# Changing a minibinder against a DUF4303 protein

A loop methionine stood out at this site on the DUF4303 domain-containing protein from Flavobacteriaceae, alongside hydrophobic strand residues and several acidic side chains. All structures and outcomes here came from computation, and none was checked by experiment.

Target sequence: MNTNFNFEVLKSKIEFAVKTCFKENIQKYGSDICSFALISDDGAMTVVPFTNTKTHLKKMQAQNPEHKDYYEFEPAEWFTSNGANEAFNAICKMVSLEIDNEELDFEYFRNSLFESCVEVLEKLRTEVFFQKELGENLLVQFNILDTDESKDNLIHWTKRLNDSTYVKRYQDYMTQQ

Starting binder, 72 residues: MPGRFIRYLLRYFRRLLREYERLMKGEEAEDFEIDEDEISPQELFILIILVSRAIRRYLMRRGFRRFRRFRR

The two are predicted to dock like this:
């Protein structure tokens, strides 16, 4: 296990990047914003943001009426990955350097990276950061691209980040997968 | 010199891009441009997400309701 990597520094950088990204997108899109997420890869090599808007969601759902929940609950389909680009690039570089470390305990690092992302989002949710900036409720998620991650883990993360209005619908969506 | 990490992401991107191009053979396909000498890990992962999304959209339109990467 690599004990030199500092997940508290990582979480501090993620928090700054998430706040910066969300504020930039509020400035551009205002109350049209409806969702925010962090996406990582199955190899735990990157962390990037995705933001959705009501306009984009409604457009995609109208064009794809058989897949409405897919477009709501899959962050890779959302409107934009822009925001705090320099801050997220720095995080990706920090993570990529640790992945190149020959002494890395990969499973510990992977789980710690994902937990760091969720902890930051959960902290900001508890502090009411997103709702204060937006003026209304929203969906907040953490997701992993192209993963066999268990449905239970994905549901657990969504439960930590959202109230019952989103959690029930997300569970229904994941059950139908 | 690019690290093993960026080379791994490039291999991932190229594999997905080849699959996308194979699926879209004879159809109008989205073009995914990359500057391998200047791309950051963040930019590359965003492109990987977009290619993966394009593949998933294609399969969904053809009636495949559950696109999952079982071995990845």
């Amino acid at each position: 296990m690599n004990t030199n990597f500092n997940f508290e520094v990582l979480k501090s950088k993620i928090e700054f990047a998430v706040k910066t990204c969300f504020k930039e997108n509020i400035q551009k899109y205002g109350s049209d914003i409806c969702s925010f997420a962090l996406i990582s890869d199955d190899g735990a090599m990157t962390v990037v943001p995705f933001t959705n808007t009501k306009t984009h969601l409604k457009k995609m759902q109208a064009q794809n009426p058989e897949h409405k929940d897919y477009y709501e609950f899959e962050p890779a389909e959302w409107f934009t990955s822009n925001g705090a680009n320099e801050a997220f690039n720095a995080i990706c570089k920090m993570v990529s350097l640790e992945i190149d470390n020959e002494e890395l305990d990969f499973e510990y690092f992977r789980n710690s990276l994902f937990e760091s992302c969720v902890e930051v989002l959960e902290k900001l949710r508890t502090e009411v950061f997103f709702q204060k900036e937006l003026g209304e409720n929203l969906l907040v998620q953490f997701n992993i691209l192209d993963t066999d991650e268990s449905k239970d883990n994905l549901i657990h993360w969504t439960k930590r980040l959202n109230d019952s209005t989103y959690v029930k619908r997300y569970q229904d969506y994941m059950t139908q997968q | 010199m690019p690290g093993r990490f960026i080379r791994y992401l490039l291999r991932y991107f190229r594999r997905l891009l080849r699959e996308y191009e194979r699926l879209m053979k004879g159809e109008e396909a989205e073009d995914f441009e990359i500057d391998e000498d200047e791309i950051s890990p963040q930019e590359l992962f965003i492109l990987i997400i977009l290619v993966s999304r394009a593949i998933r959209r294609y399969l969904m339109r053809r009636g495949f309701r559950r696109f999952r990467r079982f071995r990845r």

Each mutant was made from, and compared with, the best design so far, called the working design.

## 1. R65K

R65K came out level in the prediction and was not kept. Neither arginine nor lysine at this helix 2 position held a steady contact with the target.

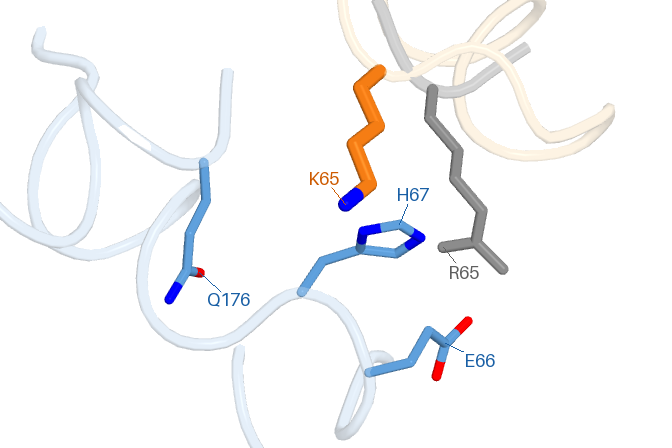
R65K, with the old side chain gray, the new one orange, and target E66, H67 and Q176 blue. Each close-up shows one of several predicted models, with close polar atoms joined by dashes; the description keeps to bonds found in a majority of the models.

## 2. F5W

F5W came out ahead and became the working design. In helix 1, phenylalanine had rested against target M45 and S96, while tryptophan kept only S96 in this model. New contacts appeared elsewhere: binder R4 made a backbone hydrogen bond to target D100, binder Y8 met target G43, and binder R53 bonded to the backbone of target W78. The larger ring may have helped by adjusting how the binder sat.

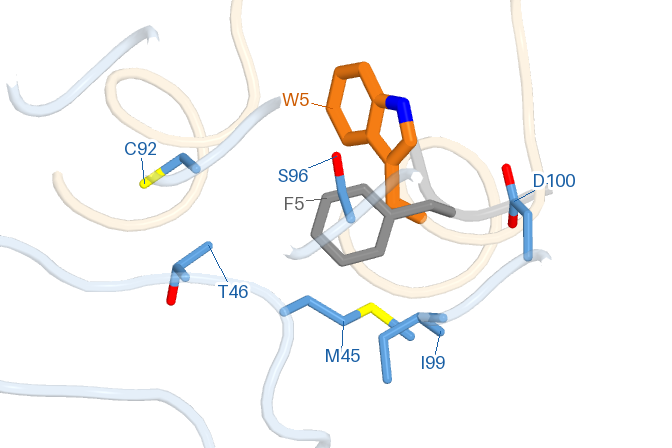
F5W among target M45, S96, I99 and D100.

## 3. G3P/I6K/M60I/F70R

The prediction put G3P/I6K/M60I/F70R ahead, and all four changes were carried forward. In helix 2, I60 kept methionine's contacts with target H67 and Y70 but not Y71, and R70 lost a faint contact with target D146. Loop position 3 still grazed target D100, and position 6 in helix 1 stayed clear of the target. These contacts did not explain the gain, and no single change could be credited.

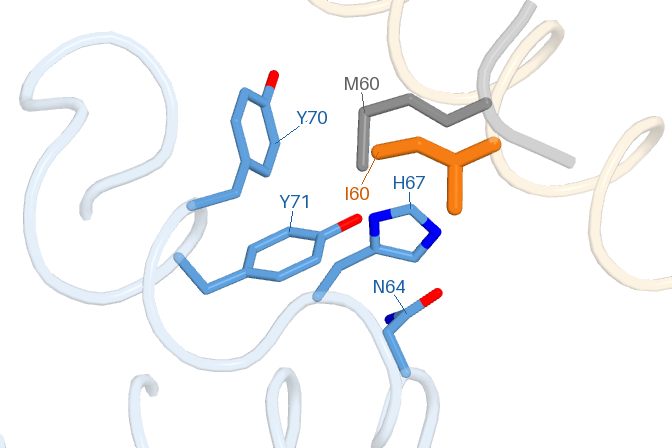
M60I beside target N64, H67, Y70 and Y71.

## 4. R4F/L9F/P41L/I48Q

R4F/L9F/P41L/I48Q fell far behind and was dropped. In helix 1, F4 lost arginine's hydrogen bonds with target I99 and D100, and F9 found no steady partner. In helix 2, position 41 moved from target C92 and S96 to M45 and T46, while Q48 leaned on target L145. The binder shifted, with its W5 leaving target S96 and its Y8 leaving target G43, which suggested that helix 1 had lost its anchoring.

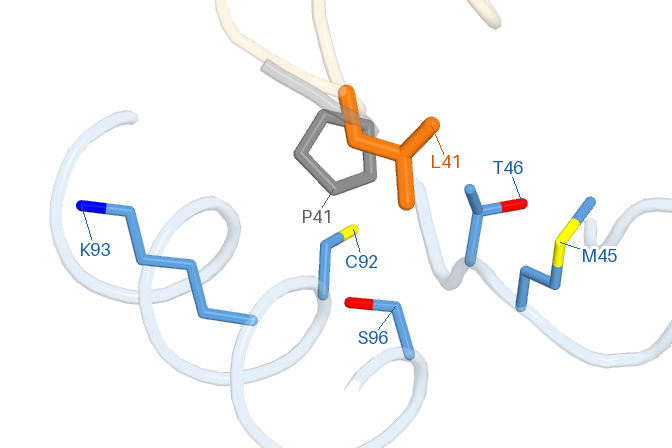
P41L with target M45, T46, C92 and S96.

## 5. Q42S

Q42S made no appreciable difference, so the working design stood. Glutamine, early in helix 2, had lain against target F88, N89 and C92 and bonded to the N89 backbone. The smaller serine gave up F88 but still touched C92 and hydrogen-bonded to N89, which was apparently enough.

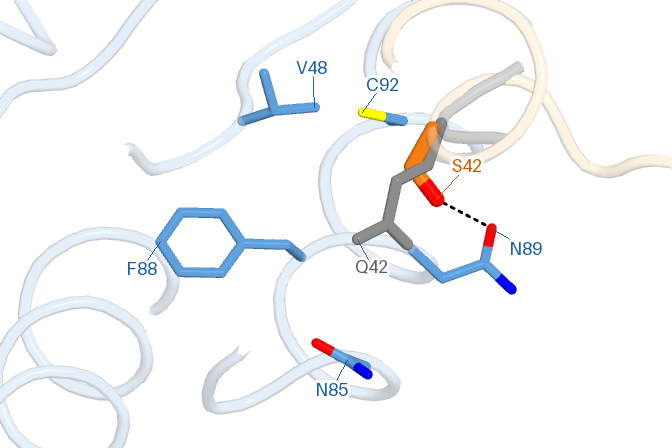
Q42S near target F88, N89 and C92.

## 6. Q42F

Q42F tied with the working design and was not adopted. The ring lost the hydrogen bond to target N89 but added target V48 and N85 to glutamine's neighbours. Broader packing may have offset the missing bond.

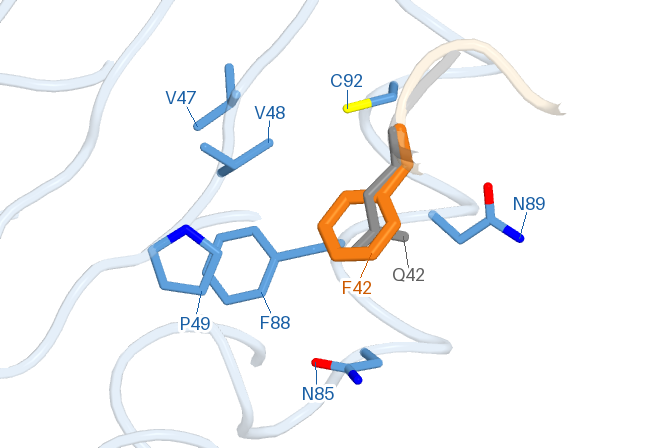
Q42F with target V48, N85, F88, N89 and C92.

## 7. Q42E/F45M/R53A/R57K

Q42E/F45M/R53A/R57K, all in helix 2, came out behind and was set aside. E42 gained a hydrogen bond to target N85, but methionine at 45 no longer reached target I39 as phenylalanine had. A53 lost arginine's bonds to the backbone of target A76 and W78, and K57, though still positive, lost the salt bridge to target E77. Any of these losses could have contributed.

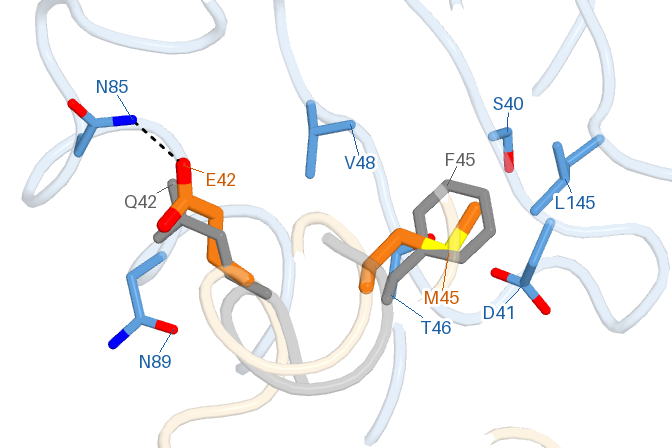
F45M and Q42E with target T46, V48, N85, N89 and L145.

## 8. Y12E

With Y12E the prediction was about unchanged, and tyrosine stayed. Its hydrogen bond from helix 1 to target D146 vanished in the mutant with nothing replacing it, so that bond seemed dispensable.

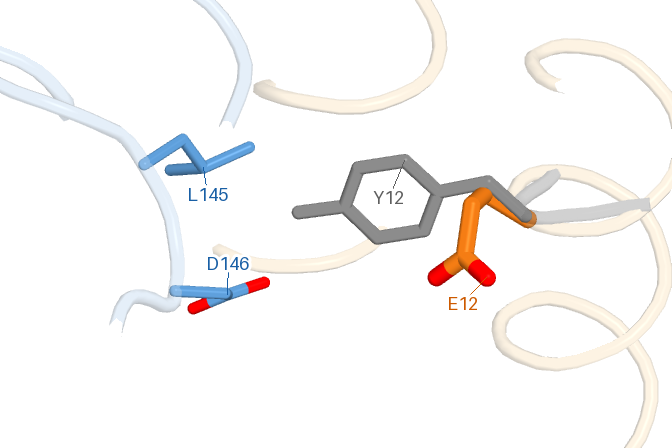
Y12E near target L145 and D146.

## 9. R4H/Y12F/F45W/S52E

R4H/Y12F/F45W/S52E finished far behind and was discarded. The mutant could not be placed reliably, leaving its contacts unknown. Binder F45 had fitted among target I39, S40, D41, T46, V48 and L145, where tryptophan may have been too bulky. Binder Y12 and S52 had bonded to target D146, which a glutamate at 52 could repel, and R4 had held target I99 and D100.

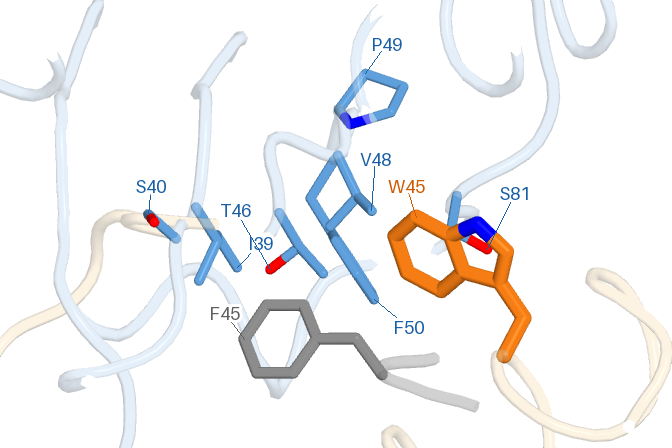
F45W laid onto the earlier design's pose, with target I39, T46, V48 and F50.

## 10. R4K/Y8K/F45L/R56K

R4K/Y8K/F45L/R56K trailed by a wide margin and was not kept. No trustworthy placement emerged, so only the old contacts offered clues. Besides R4 and F45, the changes removed binder Y8, which had bonded to the backbone of target G43, and binder R56, which had formed salt bridges with target E74 and D146. Preserving charge at 4 and 56 and hydrophobicity at 45 was not enough in this combination.

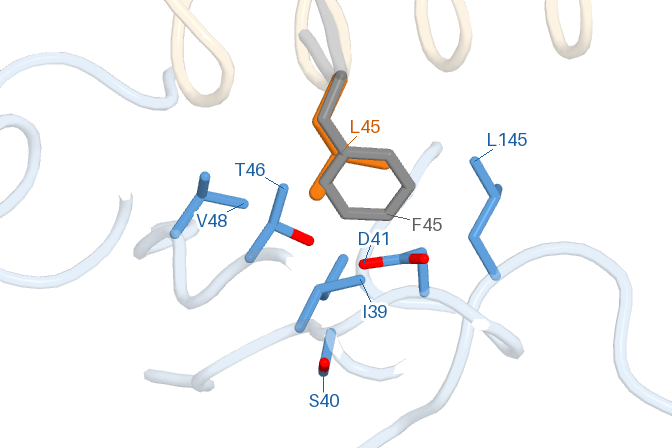
F45L with target I39, T46, V48 and L145.

## 11. Y8L/Y12E/F13Y/Q42F

Y8L/Y12E/F13Y/Q42F came out even, leaving the working design in place. L8 stayed against target M45 but lost the bond to G43, and E12 sat near the like charge of target D146. Position 13 in helix 1 remained out of contact, while F42 again spread onto target V48 and N85. Either that packing compensated or the losses mattered little.

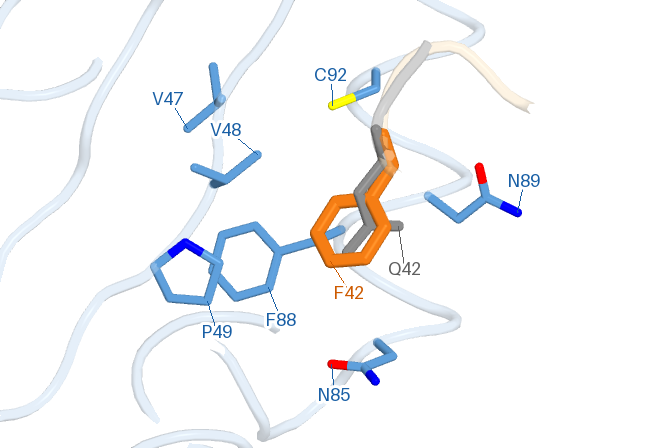
Q42F beside target V48, N85, F88 and C92.

## 12. P3D/Y8H/R53I/R56G

The prediction left P3D/Y8H/R53I/R56G far behind, and it was dropped. D3 brought a negative charge near target D100, and H8 kept only target M45. I53 touched target A76 and E77 without arginine's hydrogen bonds, while G56 lost the salt bridges and the contact with target Y70. Making the binder less positive probably suited this acidic surface poorly, though the changes were not separated.

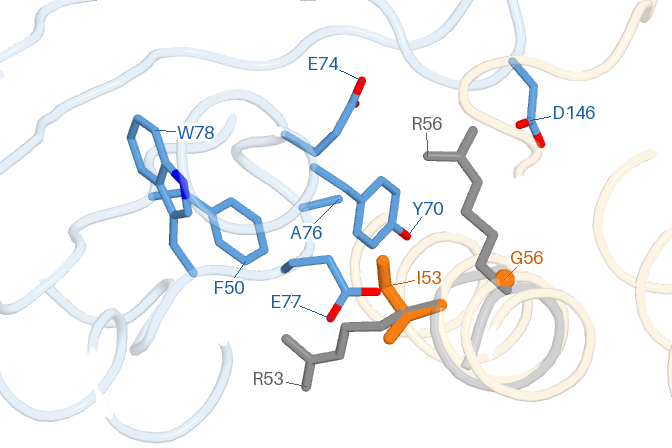
R53I and R56G with target Y70, E74, A76, E77, W78 and D146.

## 13. F45N

F45N alone put the binder far behind, so phenylalanine stayed. Asparagine hydrogen-bonded to target T46 but lost the ring's other contacts, including target I39, V48 and L145. Hydrogen bonds from binder Y8, S52 and R53 also disappeared. A small polar side chain apparently could not cover this hydrophobic patch or keep its neighbours seated.

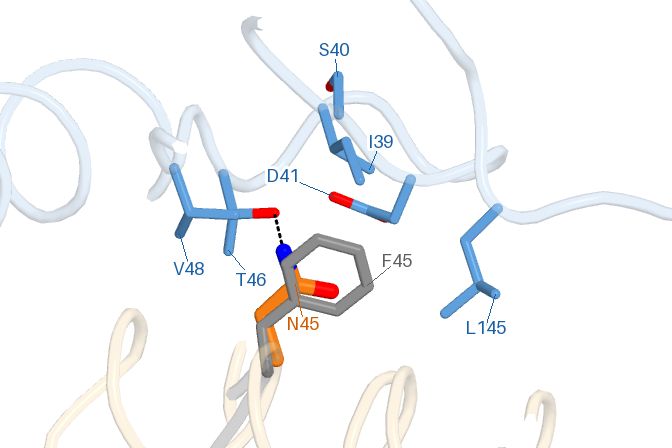
F45N among target I39, S40, D41, T46, V48 and L145.

## 14. R4F/P41E/F45Y/I60T

R4F/P41E/F45Y/I60T came out far behind and was rejected. The binder took a different pose, with F4 and E41 making no steady contact. Y45 lay against target A76 and L145, having left I39 and V48, and T60 bonded to target E107 instead of meeting H67 and Y70. Burying tyrosine's hydroxyl may have been unfavorable, but the other changes could equally have caused the move.

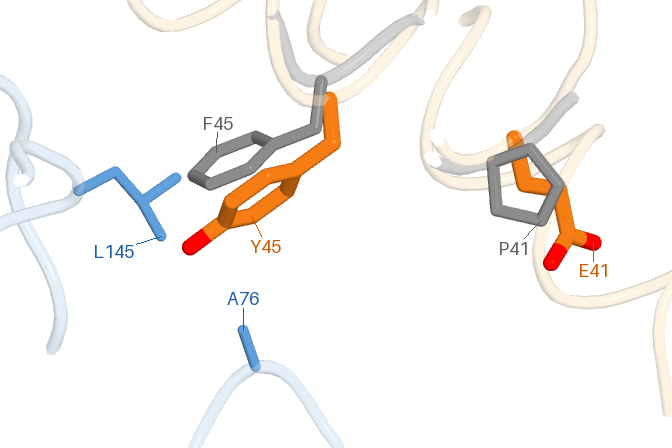
F45Y and P41E with target A76 and L145, the old binder laid onto the new pose.

## 15. S40T

S40T ended neither ahead nor behind and was not taken up. Both residues at this loop position only brushed target N89, and a new salt bridge from binder R4 to target E102 brought no evident benefit.

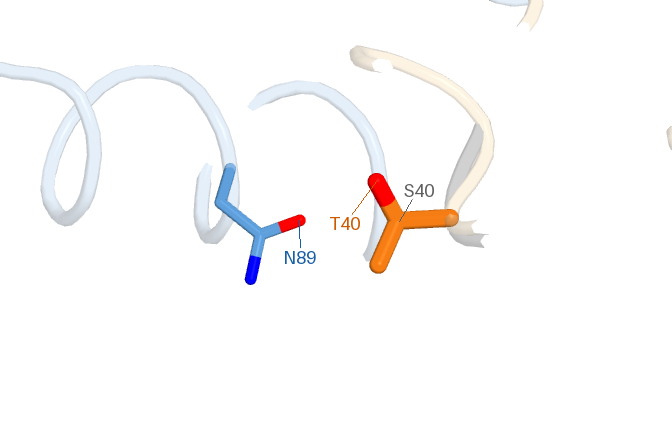
S40T beside target N89.

## The final design and what the target favored

The best design carried G3P/F5W/I6K/M60I/F70R and came out far ahead of the start, with a confidently predicted interface.

Final sequence: MPPRWKRYLLRYFRRLLREYERLMKGEEAEDFEIDEDEISPQELFILIILVSRAIRRYLIRRGFRRFRRRRR

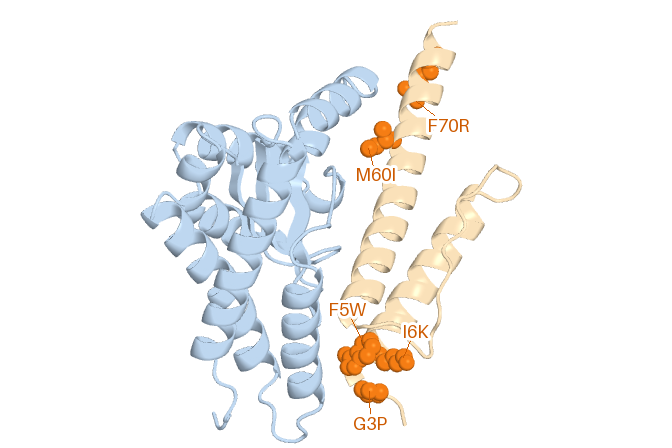
The final complex, with the target pale blue, the binder pale orange and side chains that differ from the start as orange spheres.

The predictions favored a hydrophobic centre on helix 2, with phenylalanine at 45 against target I39, V48 and L145, supported by binder I46 and I49, which were never varied. Every mutant that replaced F45 fell behind, although only asparagine was tried alone.

Around that centre they favored arginines at 53, 56 and 57, facing target E74, E77, D146 and nearby backbone, and at 4, beside target I99 and D100. That evidence came from combined changes, as did the case for keeping P41 against target C92 and S96 and for S52 bonding to target D146. Tryptophan at 5, by target S96, was the only change to come out ahead by itself.

Position 42 accepted glutamine, serine or phenylalanine, and positions 12, 40 and 65 tolerated the single changes tried. The predictions argued against a small polar residue at 45, and against combinations that stripped interface arginines from a binder facing this acidic site.